# Designing a nanobody against a Thalassotalea TusA family sulfurtransferase

Target: MADFLVYDGRNDKCPLPLVTTKLLLKKLASGEKAVVHLKDPGSLADIPAWLQTQRVRICQKTNADASVTLTITKE

Starting nanobody, numbered sequentially: QVQLQESGGGLVQAGGSLRLSCAGSGRSFSNYTIAWFRQAPGKEREFVSSINWSGGATVYRDSVKGRFTIARDNAANAVYLQMNSLKPEDTAVYYCAADSDYGDNEYWGQGTQVTVSS

Here is the predicted structure of the unmutated complex.
């Protein structure tokens, strides 16, 4: 069963998306995935940078509307 | 120091709806992210949905997205989980939890049973 957590943060502004992503990562079990949708420029800078300090795997995709989708896998 | 009480559980037919309520007491309820978890017999507790203090940031487990809606009413010190299109696999004890940012202080309610019959 492919199940994951979804946070749609496209309408949220810094620091809310970062705080939400940190709490979301706390709730992930090892091997689970979260999909995070972001548009705020501050969040687009801060969240990937913070994620690089965490034990996670990240895939990033920039969408046609300039929003970014992060797929985060907790290791 | 927050105390939480769930309500709204019960028995419902598949395809039906329930609204769970998480009533908070104590000061600072409105400063917490409130999350719903569920635990079916013989399974580990799993995250269902959460809503931040402002009500703007919501998170859903994908299997419930589109069917469940989380909302908060800070004036009423309450968070609600509207559960539509219920399936037998949604049967579980549902718990609300209050969590502060980065802290180890989690506050949990006692749980409310949701049973979905086919």
């Amino acid at each position: 069963m492919a199940d994951f957590l979804v946070y749609d943060g496209r309408n949220d502004k810094c620091p809310l998306p970062l705080v939400t992503t940190k709490l979301l990562l706390k709730k992930l079990a090892s091997g689970e995935k979260a999909v995070v949708h972001l548009k705020d420029p501050g969040s687009l800078a801060d969240i990937p940078a913070w994620l690089q300090t965490q034990r996670v795997r990240i895939c990033q995709k920039t969408n046609a509307d300039a929003s970014v989708t992060l797929t985060i896998t907790k290791e | 120091q927050v105390q939480l009480q769930e309500s709204g559980g019960g028995l419902v037919q598949a395809g039906g709806s329930l609204r769970l309520s998480c009533a908070g007491s104590g000061r600072s309820f409105s400063n917490y992210t409130i999350a719903w978890f569920r635990q079916a017999p013989g399974k580990e507790r799993e995250f269902v949905s959460s809503i931040n203090w402002s009500g703007g940031a919501t998170v859903y487990r994908d299997s419930v997205k589109g069917r469940f809606t989380i909302a908060r009413d800070n004036a009423a010190n309450a968070v609600y989980l509207q559960m539509n299109s219920l399936k037998p696999e949604d049967t579980a004890v549902y718990y609300c939890a209050a969590d502060s940012d980065y802290g180890d202080n989690e506050y949990w309610g006692q749980g409310t049973q949701v049973t979905v019959s086919s």

All structures and binding effects here are computed predictions, not measurements.

## The CDRs and the target's helical face

Problem: What does Y102W do in the binder's CDR3?

Solution: It is computed to be about neutral. Y102 has no lasting contact, while the larger tryptophan reaches target K22 to no evident benefit. The starting design remains the parent sequence, the running best on which each variant is built.

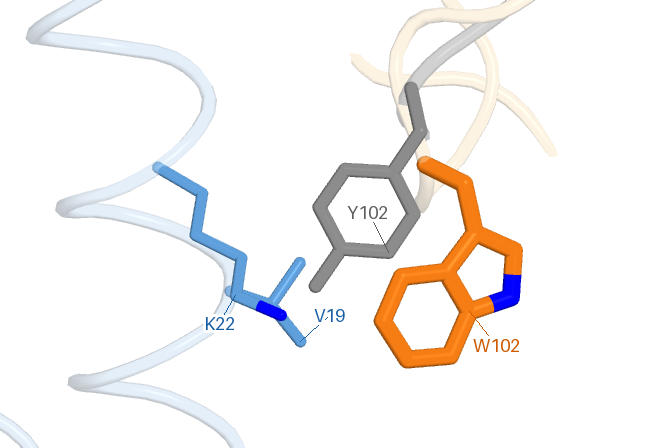
Y102W near target V19 and K22, with the old side chain gray, the new orange and target residues blue. Each close-up shows one of several predicted models, with close polar atoms joined by dashes; some don't hold up in repeat predictions, and the text doesn't count them.

Problem: How do T33I in CDR1 and V59I in CDR2 fare together?

Solution: Predicted binding hardly changes, so neither is kept. Position 33 still meets target L23, while position 59 trades target Y7 for T20 and L24. Target K26 loses its salt bridge to binder D99 but gains a backbone hydrogen bond from Y102.

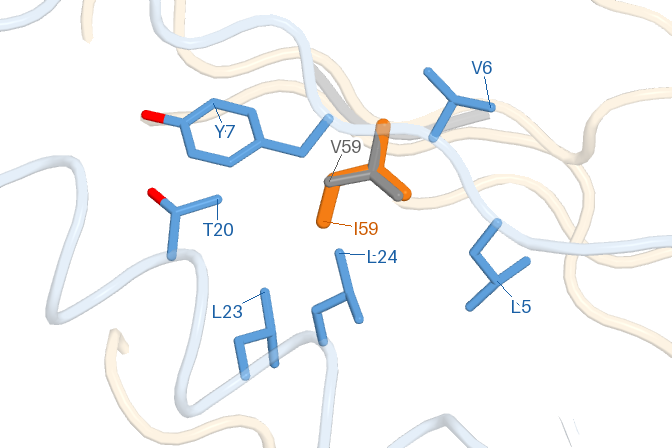
V59I among target Y7, T20, L23 and L24.

Problem: What follows from N105Y in CDR3?

Solution: The edit is computed to be unfavorable and is dropped. N105 has no persistent contact to lose, so contacts do not explain why the variant cannot be placed reliably.

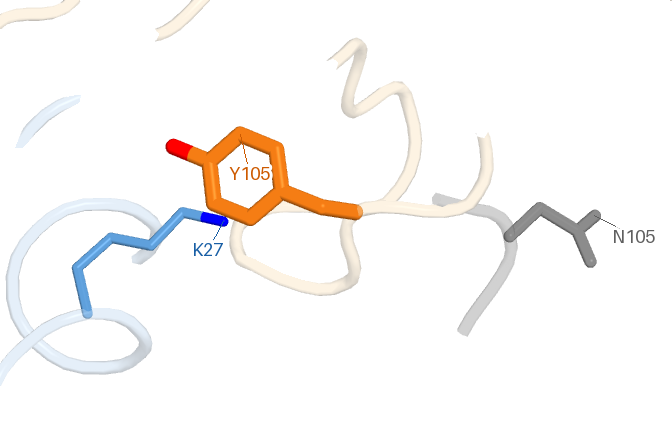
N105Y overlaid on the earlier pose, near target K27.

Problem: What happens with N52Y in CDR2?

Solution: This edit is computed to be favorable and enters the parent sequence. Asparagine touches only target L16, whereas tyrosine also covers V19 and L23, although binder W53 loses V19. The ring probably buries this nonpolar patch better than a small polar amide does.

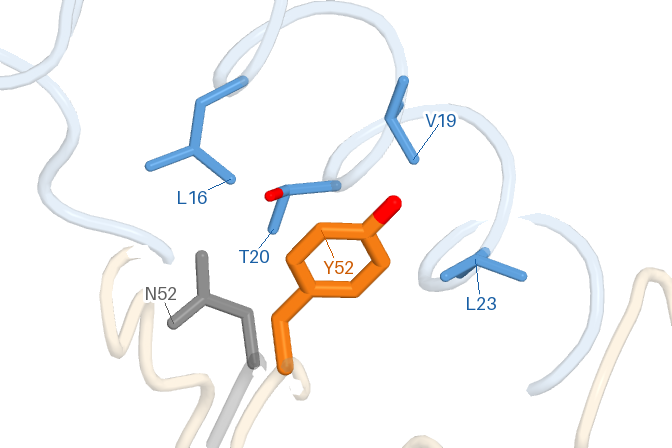
N52Y against target L16, V19, T20 and L23.

Problem: How does D101F in CDR3 compare?

Solution: It is computed to be strongly unfavorable and is discarded. D101 only grazes target L23. Phenylalanine might seem suited to that greasy neighbor, yet the complex becomes uncertain, perhaps because the loop cannot accommodate a ring here.

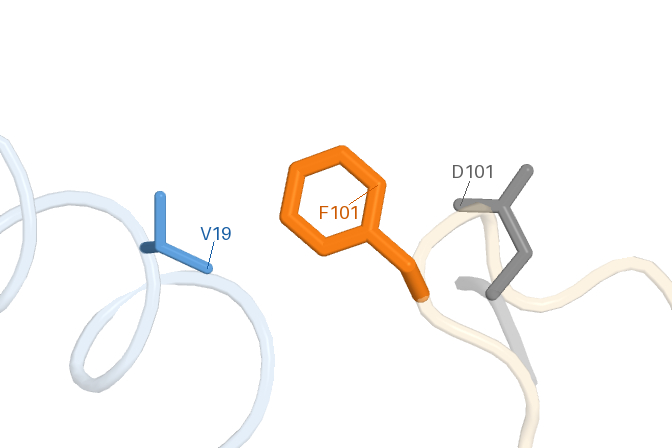
D101F overlaid on the earlier pose, near target V19.

Problem: What about G55N with V59R, both in CDR2?

Solution: The pair is computed to be very unfavorable and is dropped. G55 brushes target L16, and V59 rests against target Y7 and L24. The variant has no dependable placement. Burying arginine's charge could be costly, but so could losing glycine's flexibility.

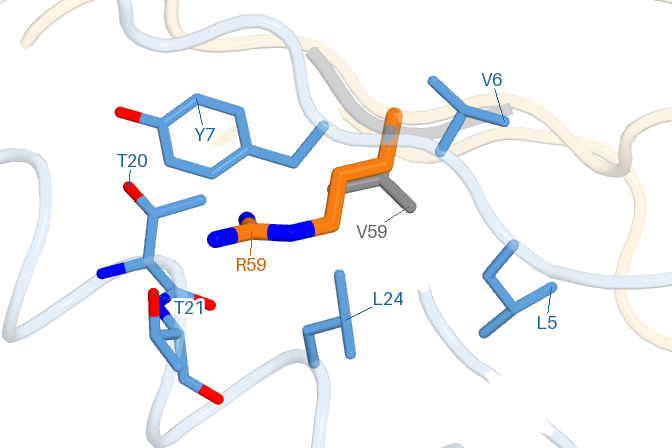
V59R overlaid on the earlier pose, near target Y7, T20 and L24.

Problem: What is the effect of A35W at the end of CDR1?

Solution: Computed binding is far less favorable, so alanine stays. A35 lightly touches target K27, which binder F37 and F47 also contact. Tryptophan probably crowds this spot, leaving the binding geometry unresolved.

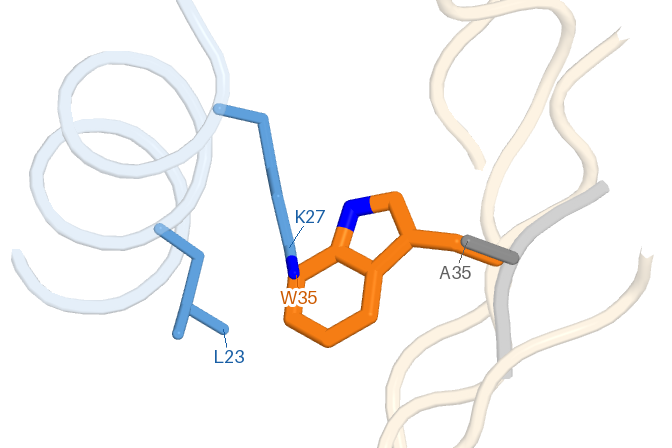
A35W beside target L23 and K27.

Problem: How does A57P in CDR2 combine with G103S in CDR3?

Solution: The combination is computed to be highly unfavorable and is set aside. A57 nestles among target Y7, L16 and T20, while G103 skims target K26. No reliable complex emerges. Proline may distort CDR2, though this variant cannot separate the edits.

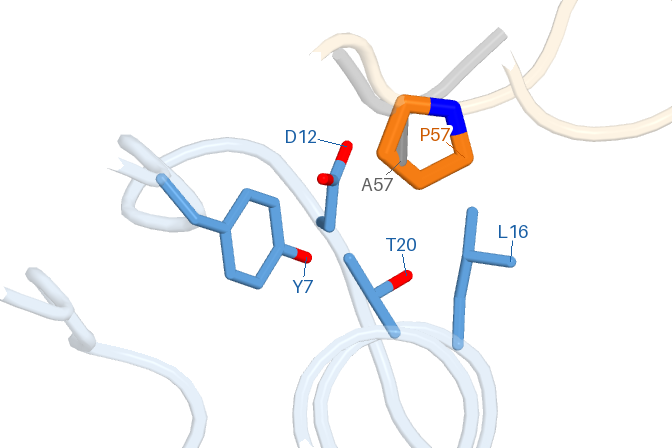
A57P among target Y7, D12, L16 and T20.

Problem: What do the conservative CDR2 edits Y52F and V59L do?

Solution: Together they are computed to be strongly unfavorable, and neither is kept. Y52 covers target L16, V19 and L23, and V59 meets target Y7 and L24. Both replacements are nonpolar, yet the docking becomes uncertain. Either the missing hydroxyl or leucine's different branching could matter.

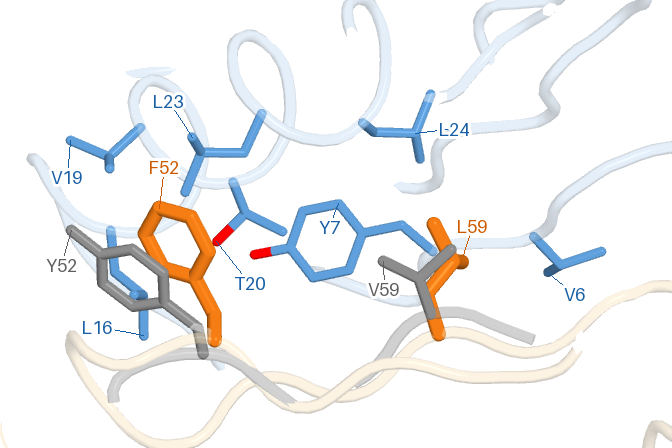
Y52F and V59L overlaid on the earlier pose, near target Y7, L16, V19, L23 and L24.

Problem: What comes of V59A in CDR2 with D99L in CDR3?

Solution: This variant is computed to be very unfavorable and is abandoned. Alanine has less reach toward target Y7 and L24, and leucine cannot form D99's salt bridges with target K26 and K27. Either loss could explain why no trustworthy arrangement appears.

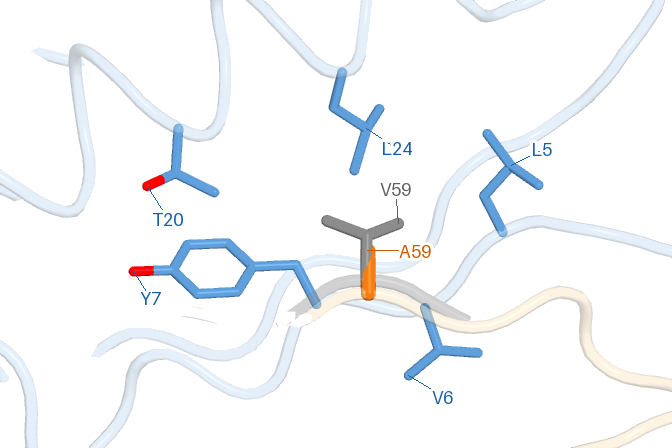
V59A overlaid on the earlier pose, near target Y7, T20 and L24.

Problem: How do the neighboring CDR2 edits A57W and T58Y fare?

Solution: They are computed to be sharply unfavorable and are not retained. A57 fits against target Y7, L16 and T20, while T58 grazes target V6 and Y7. The binder's placement becomes doubtful, plausibly because the rings need more room than is available.

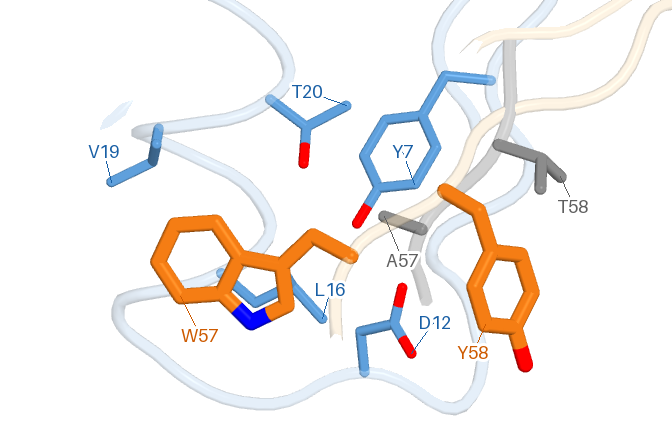
A57W and T58Y near target Y7, D12, L16 and T20.

Problem: What results from T33S in CDR1 with W53H in CDR2?

Solution: The pair is computed to be strongly favorable, and both join the parent sequence. Position 33 only brushes target L23 before and after, and neither residue at 53 holds a lasting contact. Contacts therefore do not explain the gain, and neither edit alone can be credited.

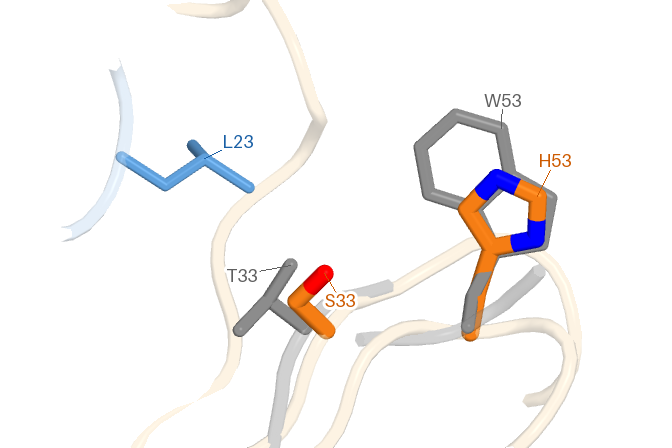
T33S and W53H near target L23.

## CDR3 and its CDR1 and CDR2 neighbors

Problem: What do S100D and Y102F do within CDR3?

Solution: The computed effect is roughly neutral, so the parent sequence stands. Position 100 still only skims target L23. Y102 grazes target V19, whereas F102 makes a backbone hydrogen bond to target K26, with no net advantage.

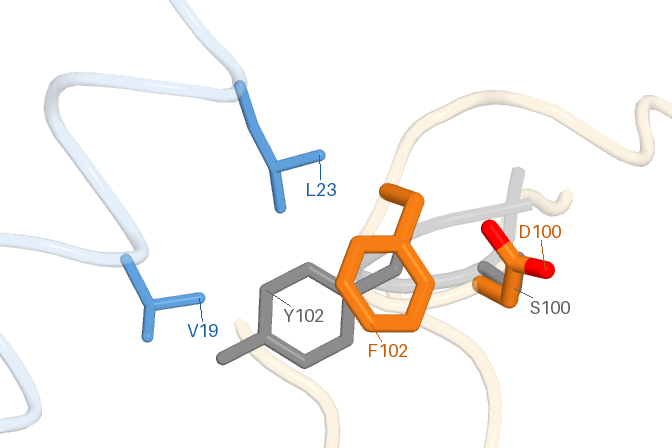
S100D and Y102F near target V19 and L23.

Problem: How does V59I in CDR2 behave alongside D101I in CDR3?

Solution: Predicted binding stays about level, and neither is adopted. I59 retains target L24 and adds T20, while I101 loses D101's contact with target V19. These changes may cancel, or both may matter little.

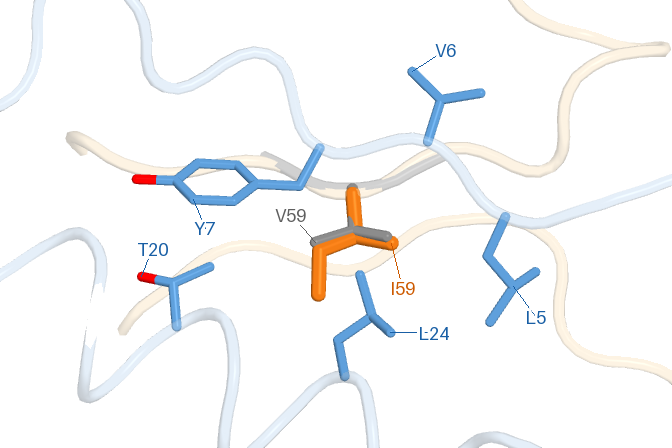
V59I among target Y7, T20 and L24.

Problem: What happens when Y52R in CDR2 accompanies D101G in CDR3?

Solution: The variant is computed to be strongly unfavorable and is dropped. Y52 lies across target L16, V19 and L23, and D101 also meets V19. No convincing complex forms. Arginine's charge may suit that patch poorly, and glycine may loosen CDR3.

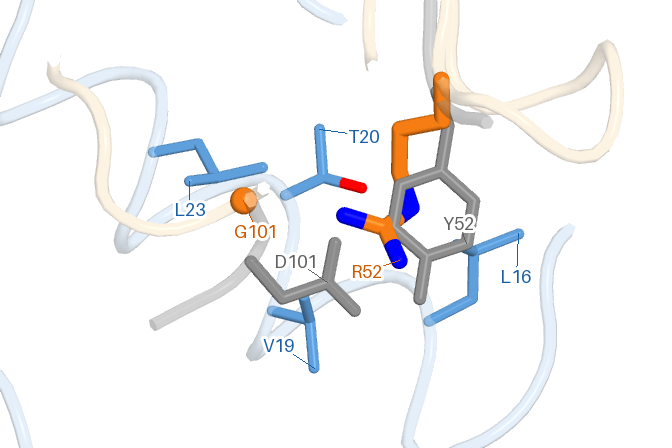
Y52R and D101G near target L16, V19, T20 and L23.

Problem: What about A57Y in CDR2 with S100V in CDR3?

Solution: This pairing is computed to be very unfavorable and is discarded. A57 sits against target Y7, L16 and T20, while S100 just reaches target L23. The geometry is again uncertain. Every replacement of A57 has fared badly, suggesting a tight space, though each came with another edit.

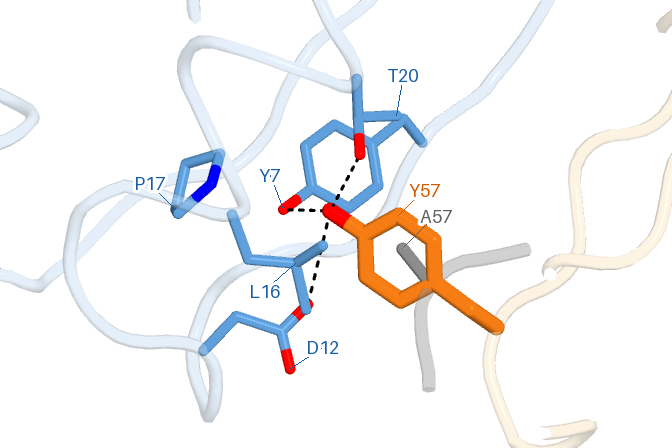
A57Y among target Y7, D12, L16, P17 and T20.

Problem: How do Y52I in CDR2 and G103S in CDR3 compare?

Solution: They are computed to be favorable, and both enter the parent sequence. I52 keeps target L16 and V19 and exchanges L23 for T20. Position 103 retains its backbone hydrogen bond to target K26. Binder S100 gains one to K26 too, and D101 now meets L23. The loops may share the helical face better, though neither edit is isolated. The earlier setback with G103S now points more toward A57P.

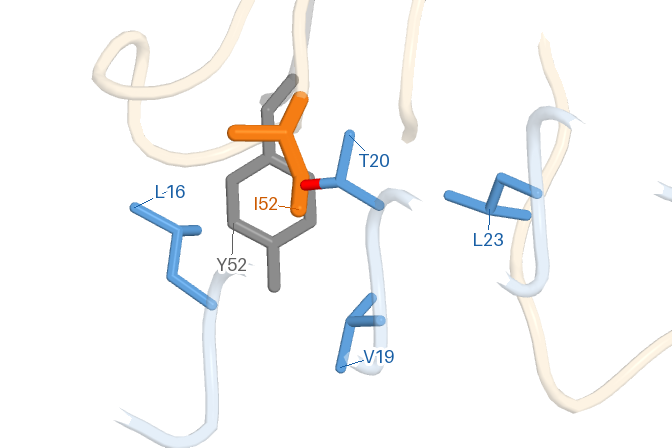
Y52I against target L16, V19, T20 and L23.

Problem: What does S103K do in CDR3?

Solution: It is computed to be about neutral, so serine stays. The backbone hydrogen bond to target K26 disappears, but binder D104 meets K26 and N105 hydrogen-bonds to target K27. Binder F37, I52 and V59 lose contact with target K27, T20 and Y7, respectively. Gains and losses appear to balance.

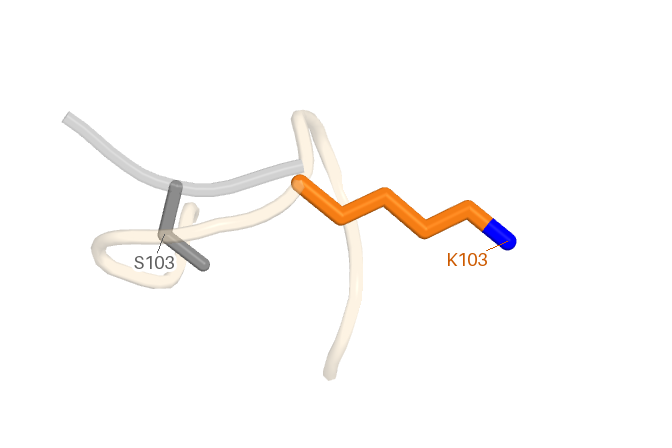
S103K, with the old binder overlaid on the new pose and no target residue close enough to draw.

Problem: What follows from S33R in CDR1 with D99G in CDR3?

Solution: The result is computed to be strongly unfavorable, and neither is kept. S33 only grazes target L23, while D99 forms salt bridges with target K26 and K27. The binder has no reliable placement, perhaps because it loses an acid and gains a positive charge facing a lysine-rich helix.

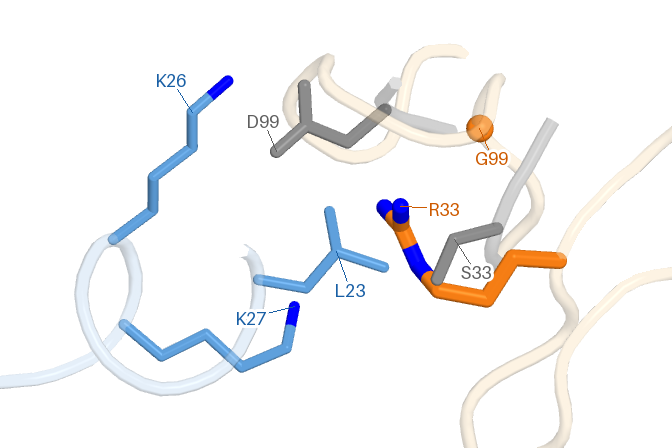
S33R and D99G near target L23, K26 and K27.

## The whole interface

The best design carries T33S, N52I, W53H and G103S. It is computed to be far more favorable than the start, with a confidently predicted interface.

Its sequence: QVQLQESGGGLVQAGGSLRLSCAGSGRSFSNYSIAWFRQAPGKEREFVSSIIHSGGATVYRDSVKGRFTIARDNAANAVYLQMNSLKPEDTAVYYCAADSDYSDNEYWGQGTQVTVSS

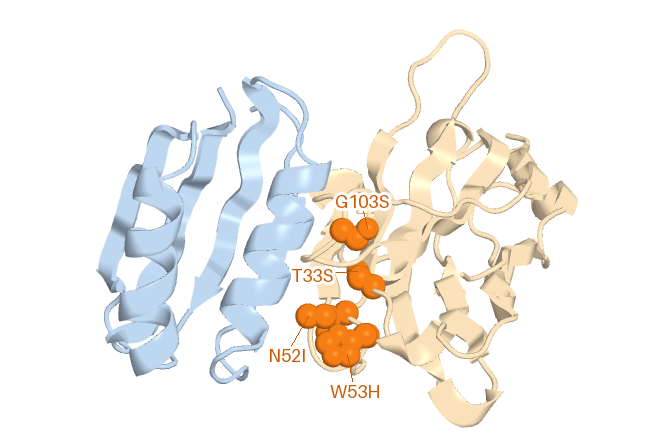
The final complex, with the target pale blue, the binder pale orange and side chains that differ from the start as orange spheres.

The predictions favor nonpolar cover for the target's helical face. Binder 52 does well as tyrosine or, alongside S103, as isoleucine against target L16 and V19. Alanine suits 57, beside target Y7, L16 and T20, and a β-branched valine or isoleucine suits 59, near target L24. Serine at 33 with histidine at 53 is favored for reasons the contacts leave open.

At target K26 and K27, the predictions favor an acidic binder D99, backbone hydrogen bonds from 100 and 103 to K26, and a small A35 beside F37 and F47 against K27. The binder's framework, never edited, holds the target's N-terminal stretch: Y60 and D62 pair backbones with target V6 and F4, and R61 forms salt bridges with target D3 and E32.

The predictions argue against large rings at binder 35, 101 and 105. On the less certain evidence of paired edits, they also discourage bulk or proline at 57, arginine at 33, 52 or 59, and removing the acid at 99.